# Minibinder variants against a Caballeronia DUF1488 domain-containing protein

Target, the DUF1488 domain-containing protein from Caballeronia: MDANVVSLATVIRNGDAVQFEIDMRGRMITCSVTREALEDHFWLQPGAGETRLLRTFLDGQKRISAIAERKARRLSVDKIDLTSQDFAR

Starting binder: MSDELLRRVVRRLRRIAKRHEADSKIKFAFNLLVRIEDLLVNKPDEITEVTKEHAREVFRANVRFLVSRITEYEKNPELQEILREVENA

Modelled complex:
């Protein structure tokens, strides 16, 4: 089952975001997703601590990473910041 | 998992992973190990304890991935030794 790379997630901005990396054909793209996006689209309870923040990210990681990859393909950058707007529609 | 173990594993895997860097998953996974070593050894005050524990789990998982995947390319008894050290820590 675990035949793929396992991603790293770090809590940054004093709990206001989670940083992670994605692989774009051998390029490591540094990404973040805001606490607000996780609250709005991944059921993070407002005021939740960092353990819950990280857990919520990990539970939604597949969808979050896919959206980050799509945004990175559209933009020619090596850093992608995801906000609540990126998960709307 | 000690700082010395992290440094030793990255040092030993760097040369091995470089031989297979055309495999983008090997390249990406090794770069994550380097990132984790830097965070845990050089920048421990920049991350929370919950993130440190997650980072250690990701380190182990990606060593396991690297050992499994590189073994498809070459027989190297050092790989199983590295995996054993990481899983026993």
């Amino acid at each position: 089952m675990d035949a793929n790379v396992v991603s790293l997630a770090t809590v940054i901005r004093n709990g206001d975001a989670v940083q992670f990396e994605i692989d774009m054909r051998g390029r490591m793209i540094t990404c973040s997703v805001t606490r607000e996006a996780l609250e709005d689209h991944f059921w993070l309870q407002p005021g939740a601590g960092e353990t819950r923040l990280l857990r919520t990210f990990l539970d939604g990681q597949k969808r979050i990473s896919a959206i980050a990859e799509r945004k990175a393909r559209r933009l020619s950058v090596d850093k992608i910041d995801l906000t609540s707007q990126d998960f709307a529609r | 998992m000690s700082d010395e173990l992290l440094r030793r594993v990255v040092r030993r895997l760097r040369r091995i992973a470089k031989r297979h860097e055309a495999d983008s998953k090997i390249k990406f996974a090794f770069n994550l190990l380097v990132r984790i070593e830097d965070l845990l050894v050089n920048k421990p005050d920049e991350i929370t304890e919950v993130t440190k524990e997650h980072a250690r789990e990701v380190f182990r998982a990606n060593v396991r991935f690297l050992v499994s995947r590189i073994t498809e390319y070459e027989k190297n008894p050092e790989l199983q030794e590295i995996l054993r050290e990481v899983e026993n820590a």

All structures and mutation effects below were predicted computationally, not measured.

1. R35K/T48S changed binder R35, which lay against target L8, and loop residue T48, which grazed target E50. The mutant was a better predicted binder than the start and became the reference. K35 kept the L8 contact and formed a salt bridge with target E21, while S48 hydrogen-bonded to E50. Either pairing with an acidic side chain could explain the gain.

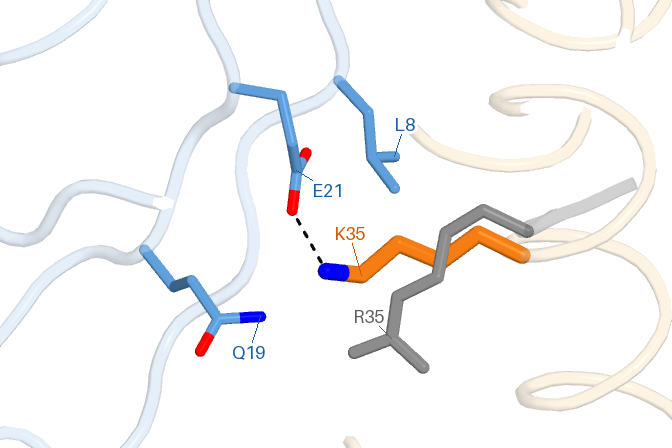
R35K beside target L8, Q19 and E21, with the old side chain gray, the new one orange and target residues blue. Dashes in these pictures mark polar contacts in a single prediction; the discussion ignores those that don't recur across predictions.

2. L32Y/V58N replaced binder L32, which touched target M28, and V58, which rested on the target's V6, S7 and L8. Predicted affinity fell sharply. No reliable bound arrangement emerged, so crowding by tyrosine and burial of a polar asparagine were only possible explanations.

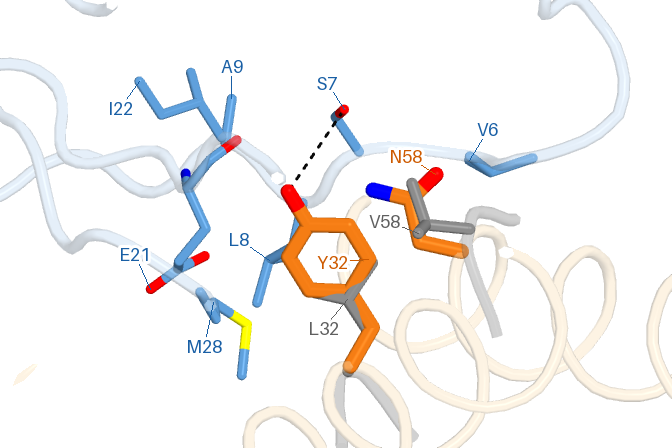
L32Y/V58N with target V6, S7, L8, A9, E21, I22 and M28.

3. H54N/N62T altered two binder residues that hydrogen-bonded to the target backbone, H54 at A9 and N62 at V6. H54 also contacted target L54 and L58. The pair was predicted to be deleterious. N54 kept its hydrogen bond but left the leucines, T62 made no stable contact, and binder F28 and A29 lost touch with target E21 and V5, respectively. Reduced packing or the missing bond to V6 may have been responsible.

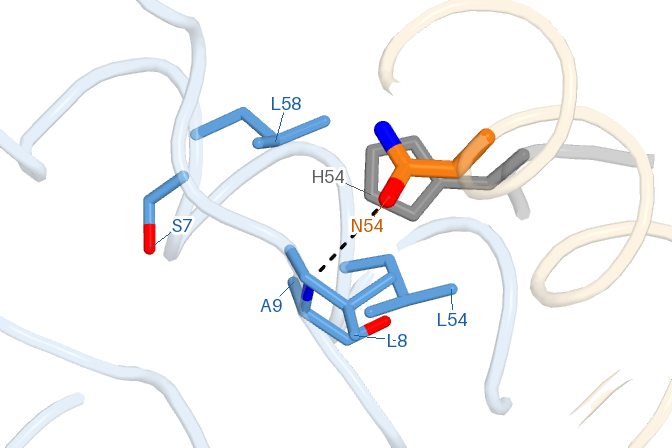
H54N with target S7, L8, A9, L54 and L58.

4. F28I exchanged a ring on binder helix 2 that sat among target V5, E21, I22, D23 and M28. This was a much poorer predicted binder. Isoleucine reached only V5 and M28, and binder L32 also lost M28. The smaller, branched side chain probably could not cover the surface that the flat ring spanned.

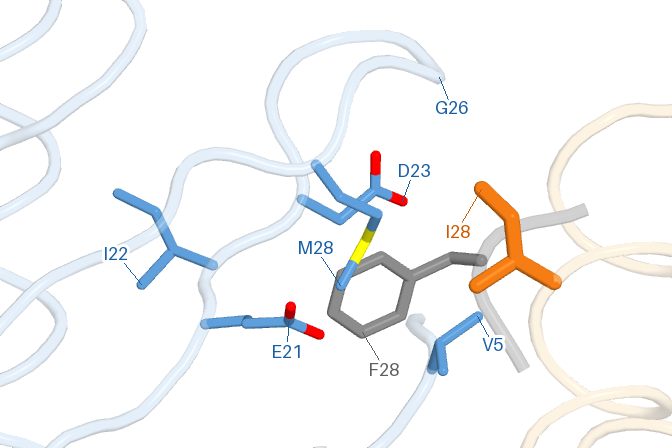
F28I with target V5, E21, I22, D23, G26 and M28.

5. S24W/N62F changed binder S24, which skimmed target D23, R25 and G26, and N62, the partner of target V6. By the model, the mutant was far less likely to bind. It could not be placed on the target with confidence. Phenylalanine cannot make asparagine's side-chain hydrogen bond, and either ring may have been too bulky.

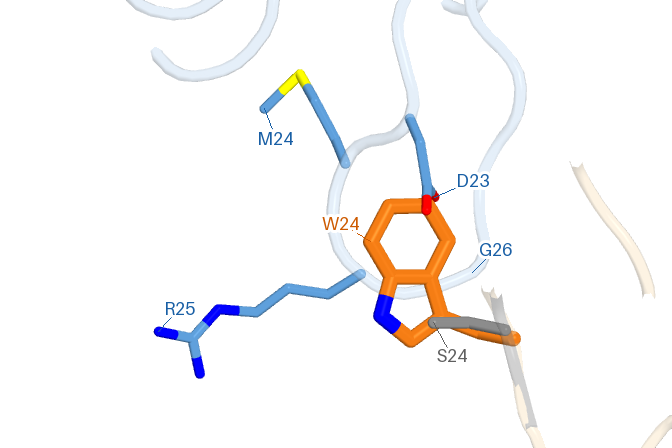
S24W, overlaid on the earlier design's pose, with target D23, M24, R25 and G26.

6. N31R lengthened a binder side chain lying against target M28. Predicted affinity rose, and the mutation joined the reference. R31 also lay against M28, so the contacts did not explain the improvement.

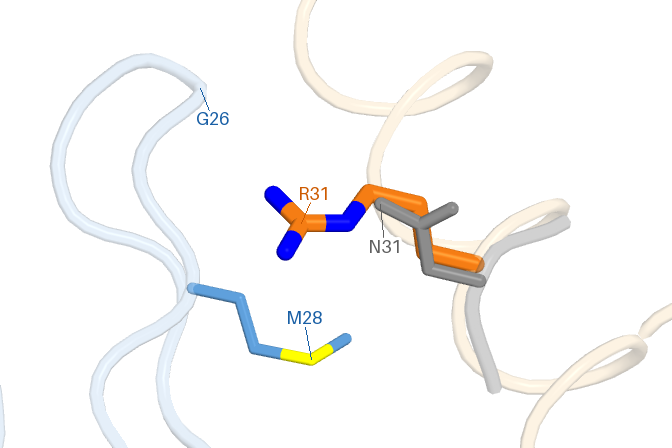
N31R with target G26 and M28.

7. E72R reversed a charge on binder helix 3, at a position with no lasting target contact. The mutation was predicted to be neutral and was not kept. Binder V50 gained a contact with target T51, but R72 itself stayed off the interface, presumably too distant for its charge to matter.

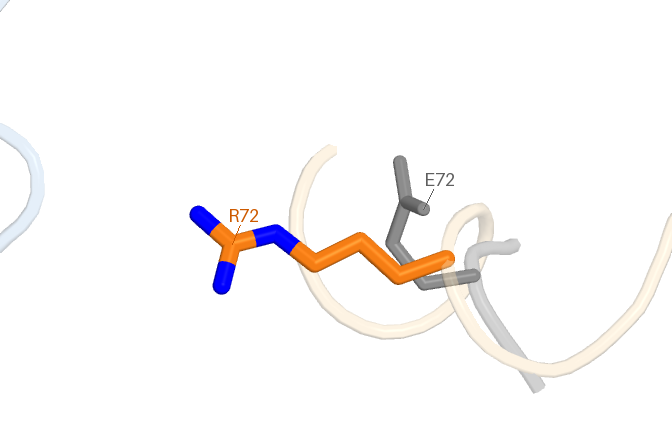
E72R, with no target residue close enough to draw.

8. L5T/P44A changed binder residues in helix 1 and a loop, neither in steady contact with the target. Predicted affinity held about level, and the reference stayed. T5 and A44 did not engage the target either, which probably explained the tolerance.

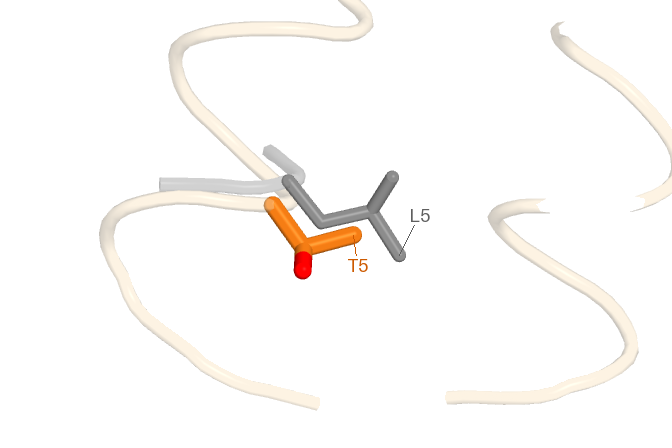
L5T, with no target residue within drawing range.

9. K35E reversed the charge of the binder lysine that touched target L8 and paired with target E21. A large decrease in predicted affinity followed. E35 lost those interactions and put its negative charge near E21, likely turning attraction into repulsion.

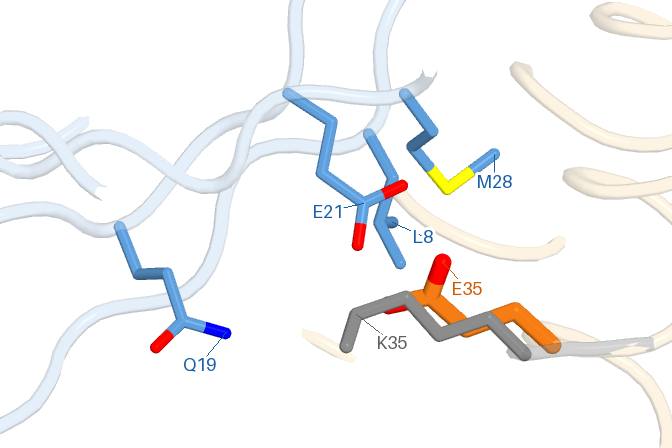
K35E with target L8, Q19, E21 and M28.

10. R31L/V58R replaced binder R31, on target M28, and V58, on target V6, S7 and L8. The combination was predicted to be strongly deleterious. L31 still met M28, but R58 missed S7, binder K25 lost a hydrogen bond to target N4, and binder K35 left L8. A long, charged arginine may have suited this largely nonpolar stretch poorly, although losing R31 could also have contributed.

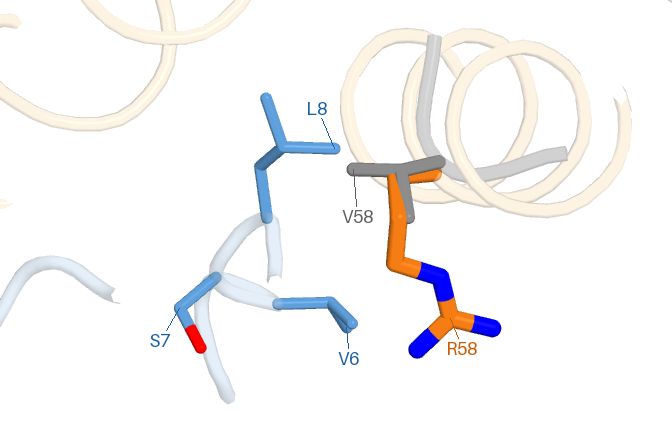
V58R with target V6, S7 and L8.

11. K35V put a short, nonpolar residue in place of the binder lysine beside target L8 and E21. Predicted affinity fell steeply, and the model gave no dependable complex. Together with K35E, this suggested that avoiding repulsion was not enough, and that the position needed reach, positive charge or both. Valine is also a poor helix former.

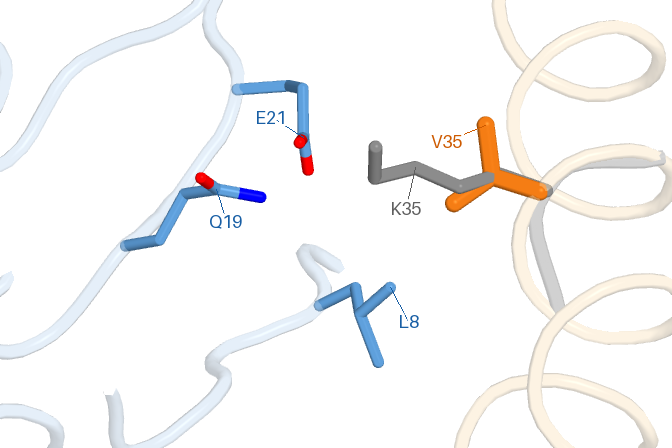
K35V, overlaid on the earlier design's pose, with target L8, Q19 and E21.

12. H54I replaced the binder histidine that bonded to the backbone of target A9 and touched target L54 and L58. The mutation was predicted to be beneficial and was carried forward. I54 contacted only target L54. Elsewhere, binder S24 gained a hydrogen bond to target D23, binder K35 traded target L8 for M28, and binder V50 met target T51, while binder K25 and L32 lost target N4 and M28, respectively. The A9 bond was evidently dispensable here; a nonpolar partner for leucine, or the wider resettling, may have outweighed it.

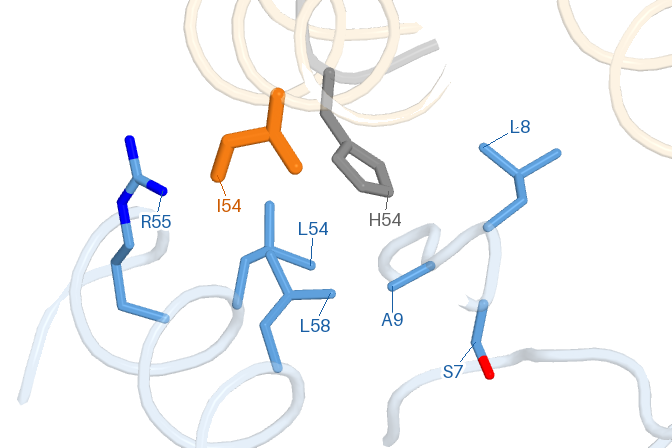
H54I with target S7, L8, A9, L54, R55 and L58.

13. S24G removed the binder side chain now bonded to target D23 and touching target R25. Predicted affinity barely moved, so serine stayed. G24 only brushed D23, while binder K35 regained target L8. The hydrogen bond apparently added little, or its loss was offset.

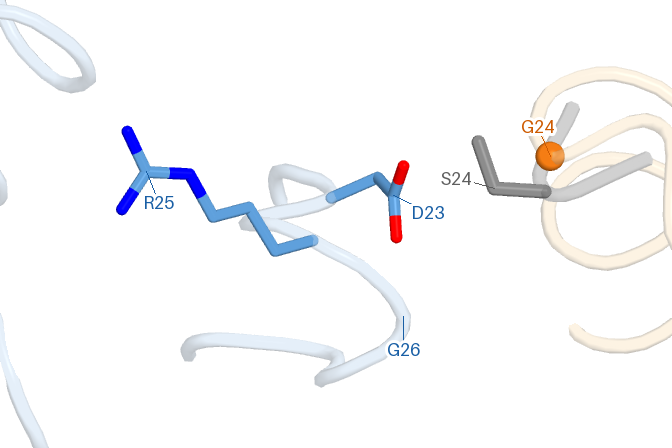
S24G with target D23, R25 and G26.

14. I36L swapped the binder isoleucine against target L8 for its isomer. The result was a poorer predicted binder. L36 still touched L8, and binder K35 and V50 gained target L8 and E50, respectively. The contacts offered no clear cause, though the shifted branch point may have altered the fit.

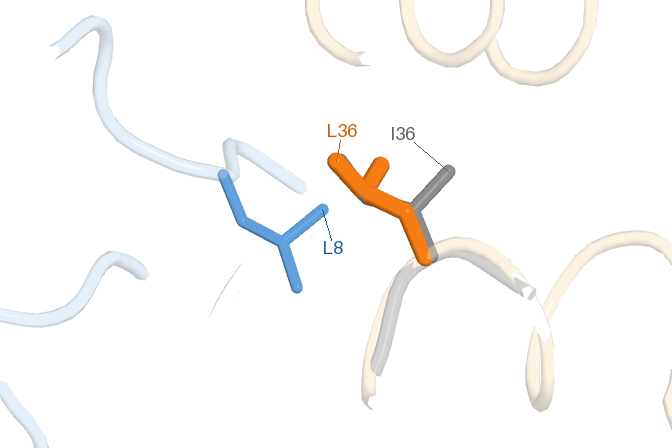
I36L with target L8.

15. S24N substituted an amide for the binder hydroxyl bonded to target D23. By the model, binding was about as likely as before, and the reference was unchanged. N24 gave up that bond and rested on target R25 and G26, with binder K35 again reaching target L8. The position seemed to accept various small side chains.

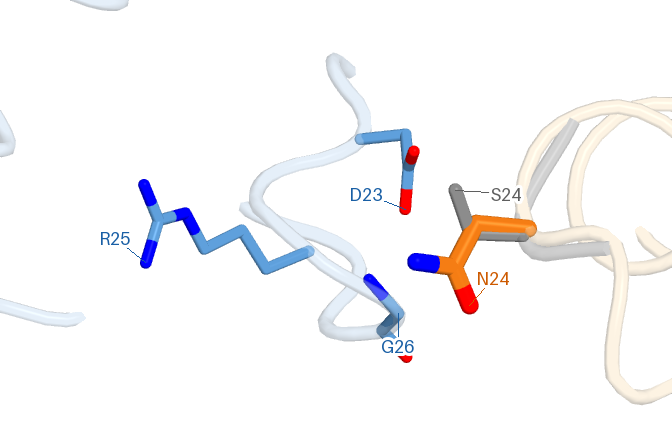
S24N with target D23, R25 and G26.

16. F28H/R31Y altered binder F28, amid target V5, E21, I22, D23 and M28, and binder R31, on M28. Predicted affinity decreased greatly. Y31 kept M28, but H28 lost E21, and binder K35 no longer packed against E21 or M28. New contacts with target N4, L8 and E50 did not compensate. A smaller, more polar ring at 28 was a plausible cause given F28I, but Y31 was not tested alone.

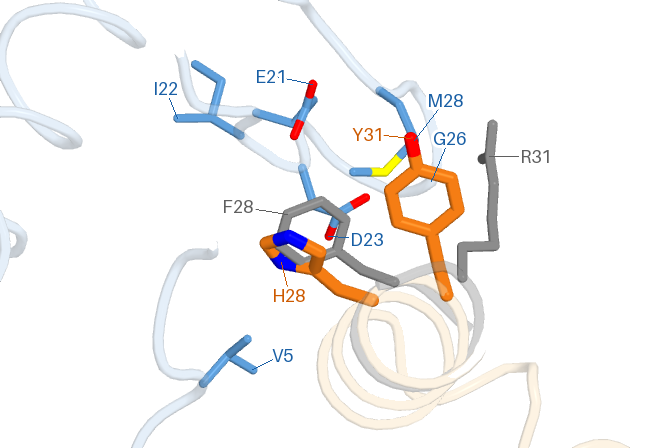
F28H/R31Y with target V5, E21, I22, D23, G26 and M28.

17. E57D shortened the binder glutamate that formed a salt bridge with target R55. The model rated this mutant less likely to bind. D57 kept the bridge, leaving the drop unexplained by contacts. Aspartate's shorter reach or lower helix propensity might have mattered.

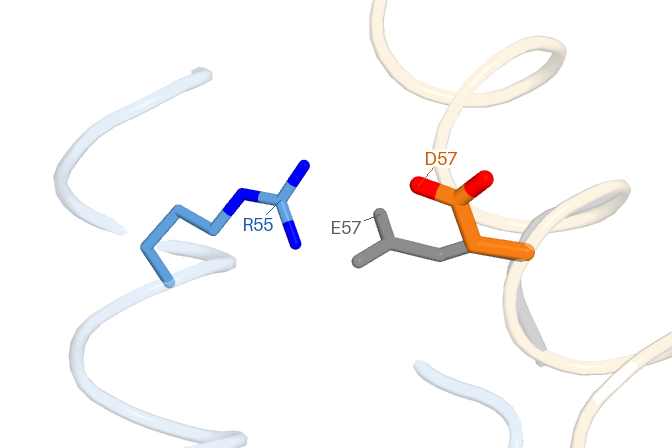
E57D with target R55.

18. L39F/S48N changed binder L39, which scarcely reached target T10, and S48, which hydrogen-bonded to target E50. The mutant was a far poorer predicted binder. N48 kept the bond and F39 settled against target L8, but binder K35 lost its packing against target E21 and M28. The new ring, a helical turn away, may have displaced the lysine, though neither mutation was isolated.

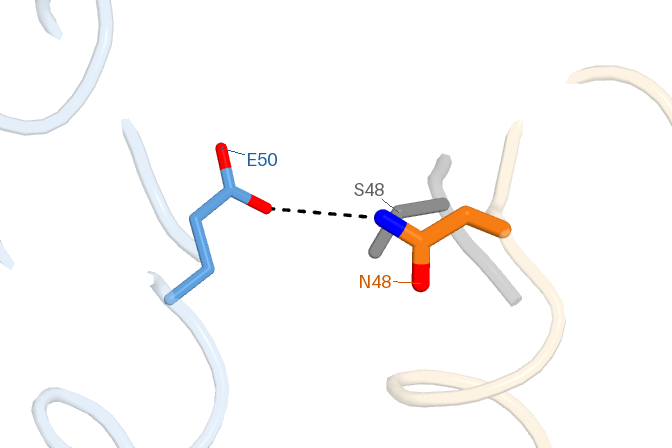
S48N with target E50.

19. A29L/F65M replaced binder A29, against target V5, and F65, which covered target A3, N4 and V5. Predicted affinity fell a long way. L29 still touched V5, M65 retained only N4, and binder S24 lost its bond to target D23. Crowding at 29, loss of the broad ring at 65, or both could have loosened the fit.

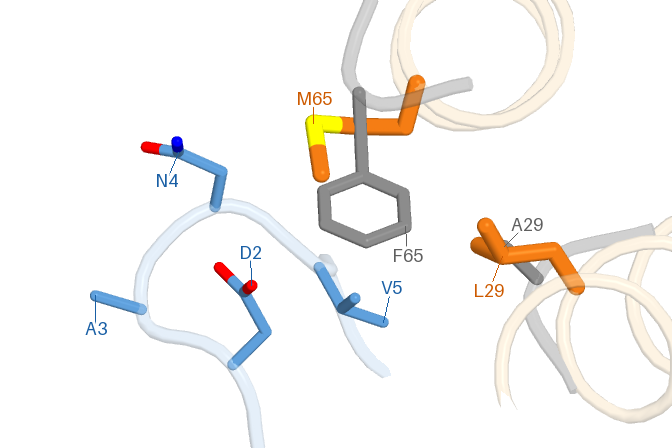
A29L/F65M with target D2, A3, N4 and V5.

The best design overall was mutant 12, carrying N31R/R35K/T48S/H54I. It was a far better predicted binder than the start, with a confidently modelled interface.

Final binder: MSDELLRRVVRRLRRIAKRHEADSKIKFAFRLLVKIEDLLVNKPDEISEVTKEIAREVFRANVRFLVSRITEYEKNPELQEILREVENA

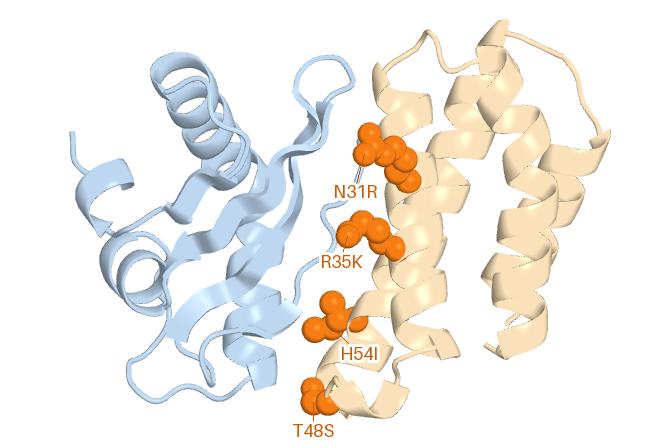
The final complex, with the target pale blue, the binder pale orange and side chains that differ from the start as orange spheres.

The predictions favored a close-fitting, largely nonpolar face on binder helices 2 and 3. F28 covered the patch from target V5 to the E21–D23 strand and M28, where isoleucine did much worse. Isoleucine was preferred to leucine at binder 36, against target L8, and to histidine at binder 54, against target L54. Along the target's N-terminal loop, the favored binder residues were small A29, nonpolar V58, backbone-bonding N62 and aromatic F65, though the evidence for these came only from double mutants.

Around that face, the predictions favored lysine at binder 35 near target E21, glutamate at 57 opposite target R55, and arginine at 31 over target M28. Binder S48 bonded to target E50, but its contribution was never separated from that of K35. Binder 24 tolerated glycine and asparagine, and 5, 44 and 72 accepted the substitutions tried. By the model, the things to avoid were an acidic or short nonpolar residue at 35, a smaller side chain at 28 or 57 and, less certainly, added bulk or polarity against the target's N-terminal loop.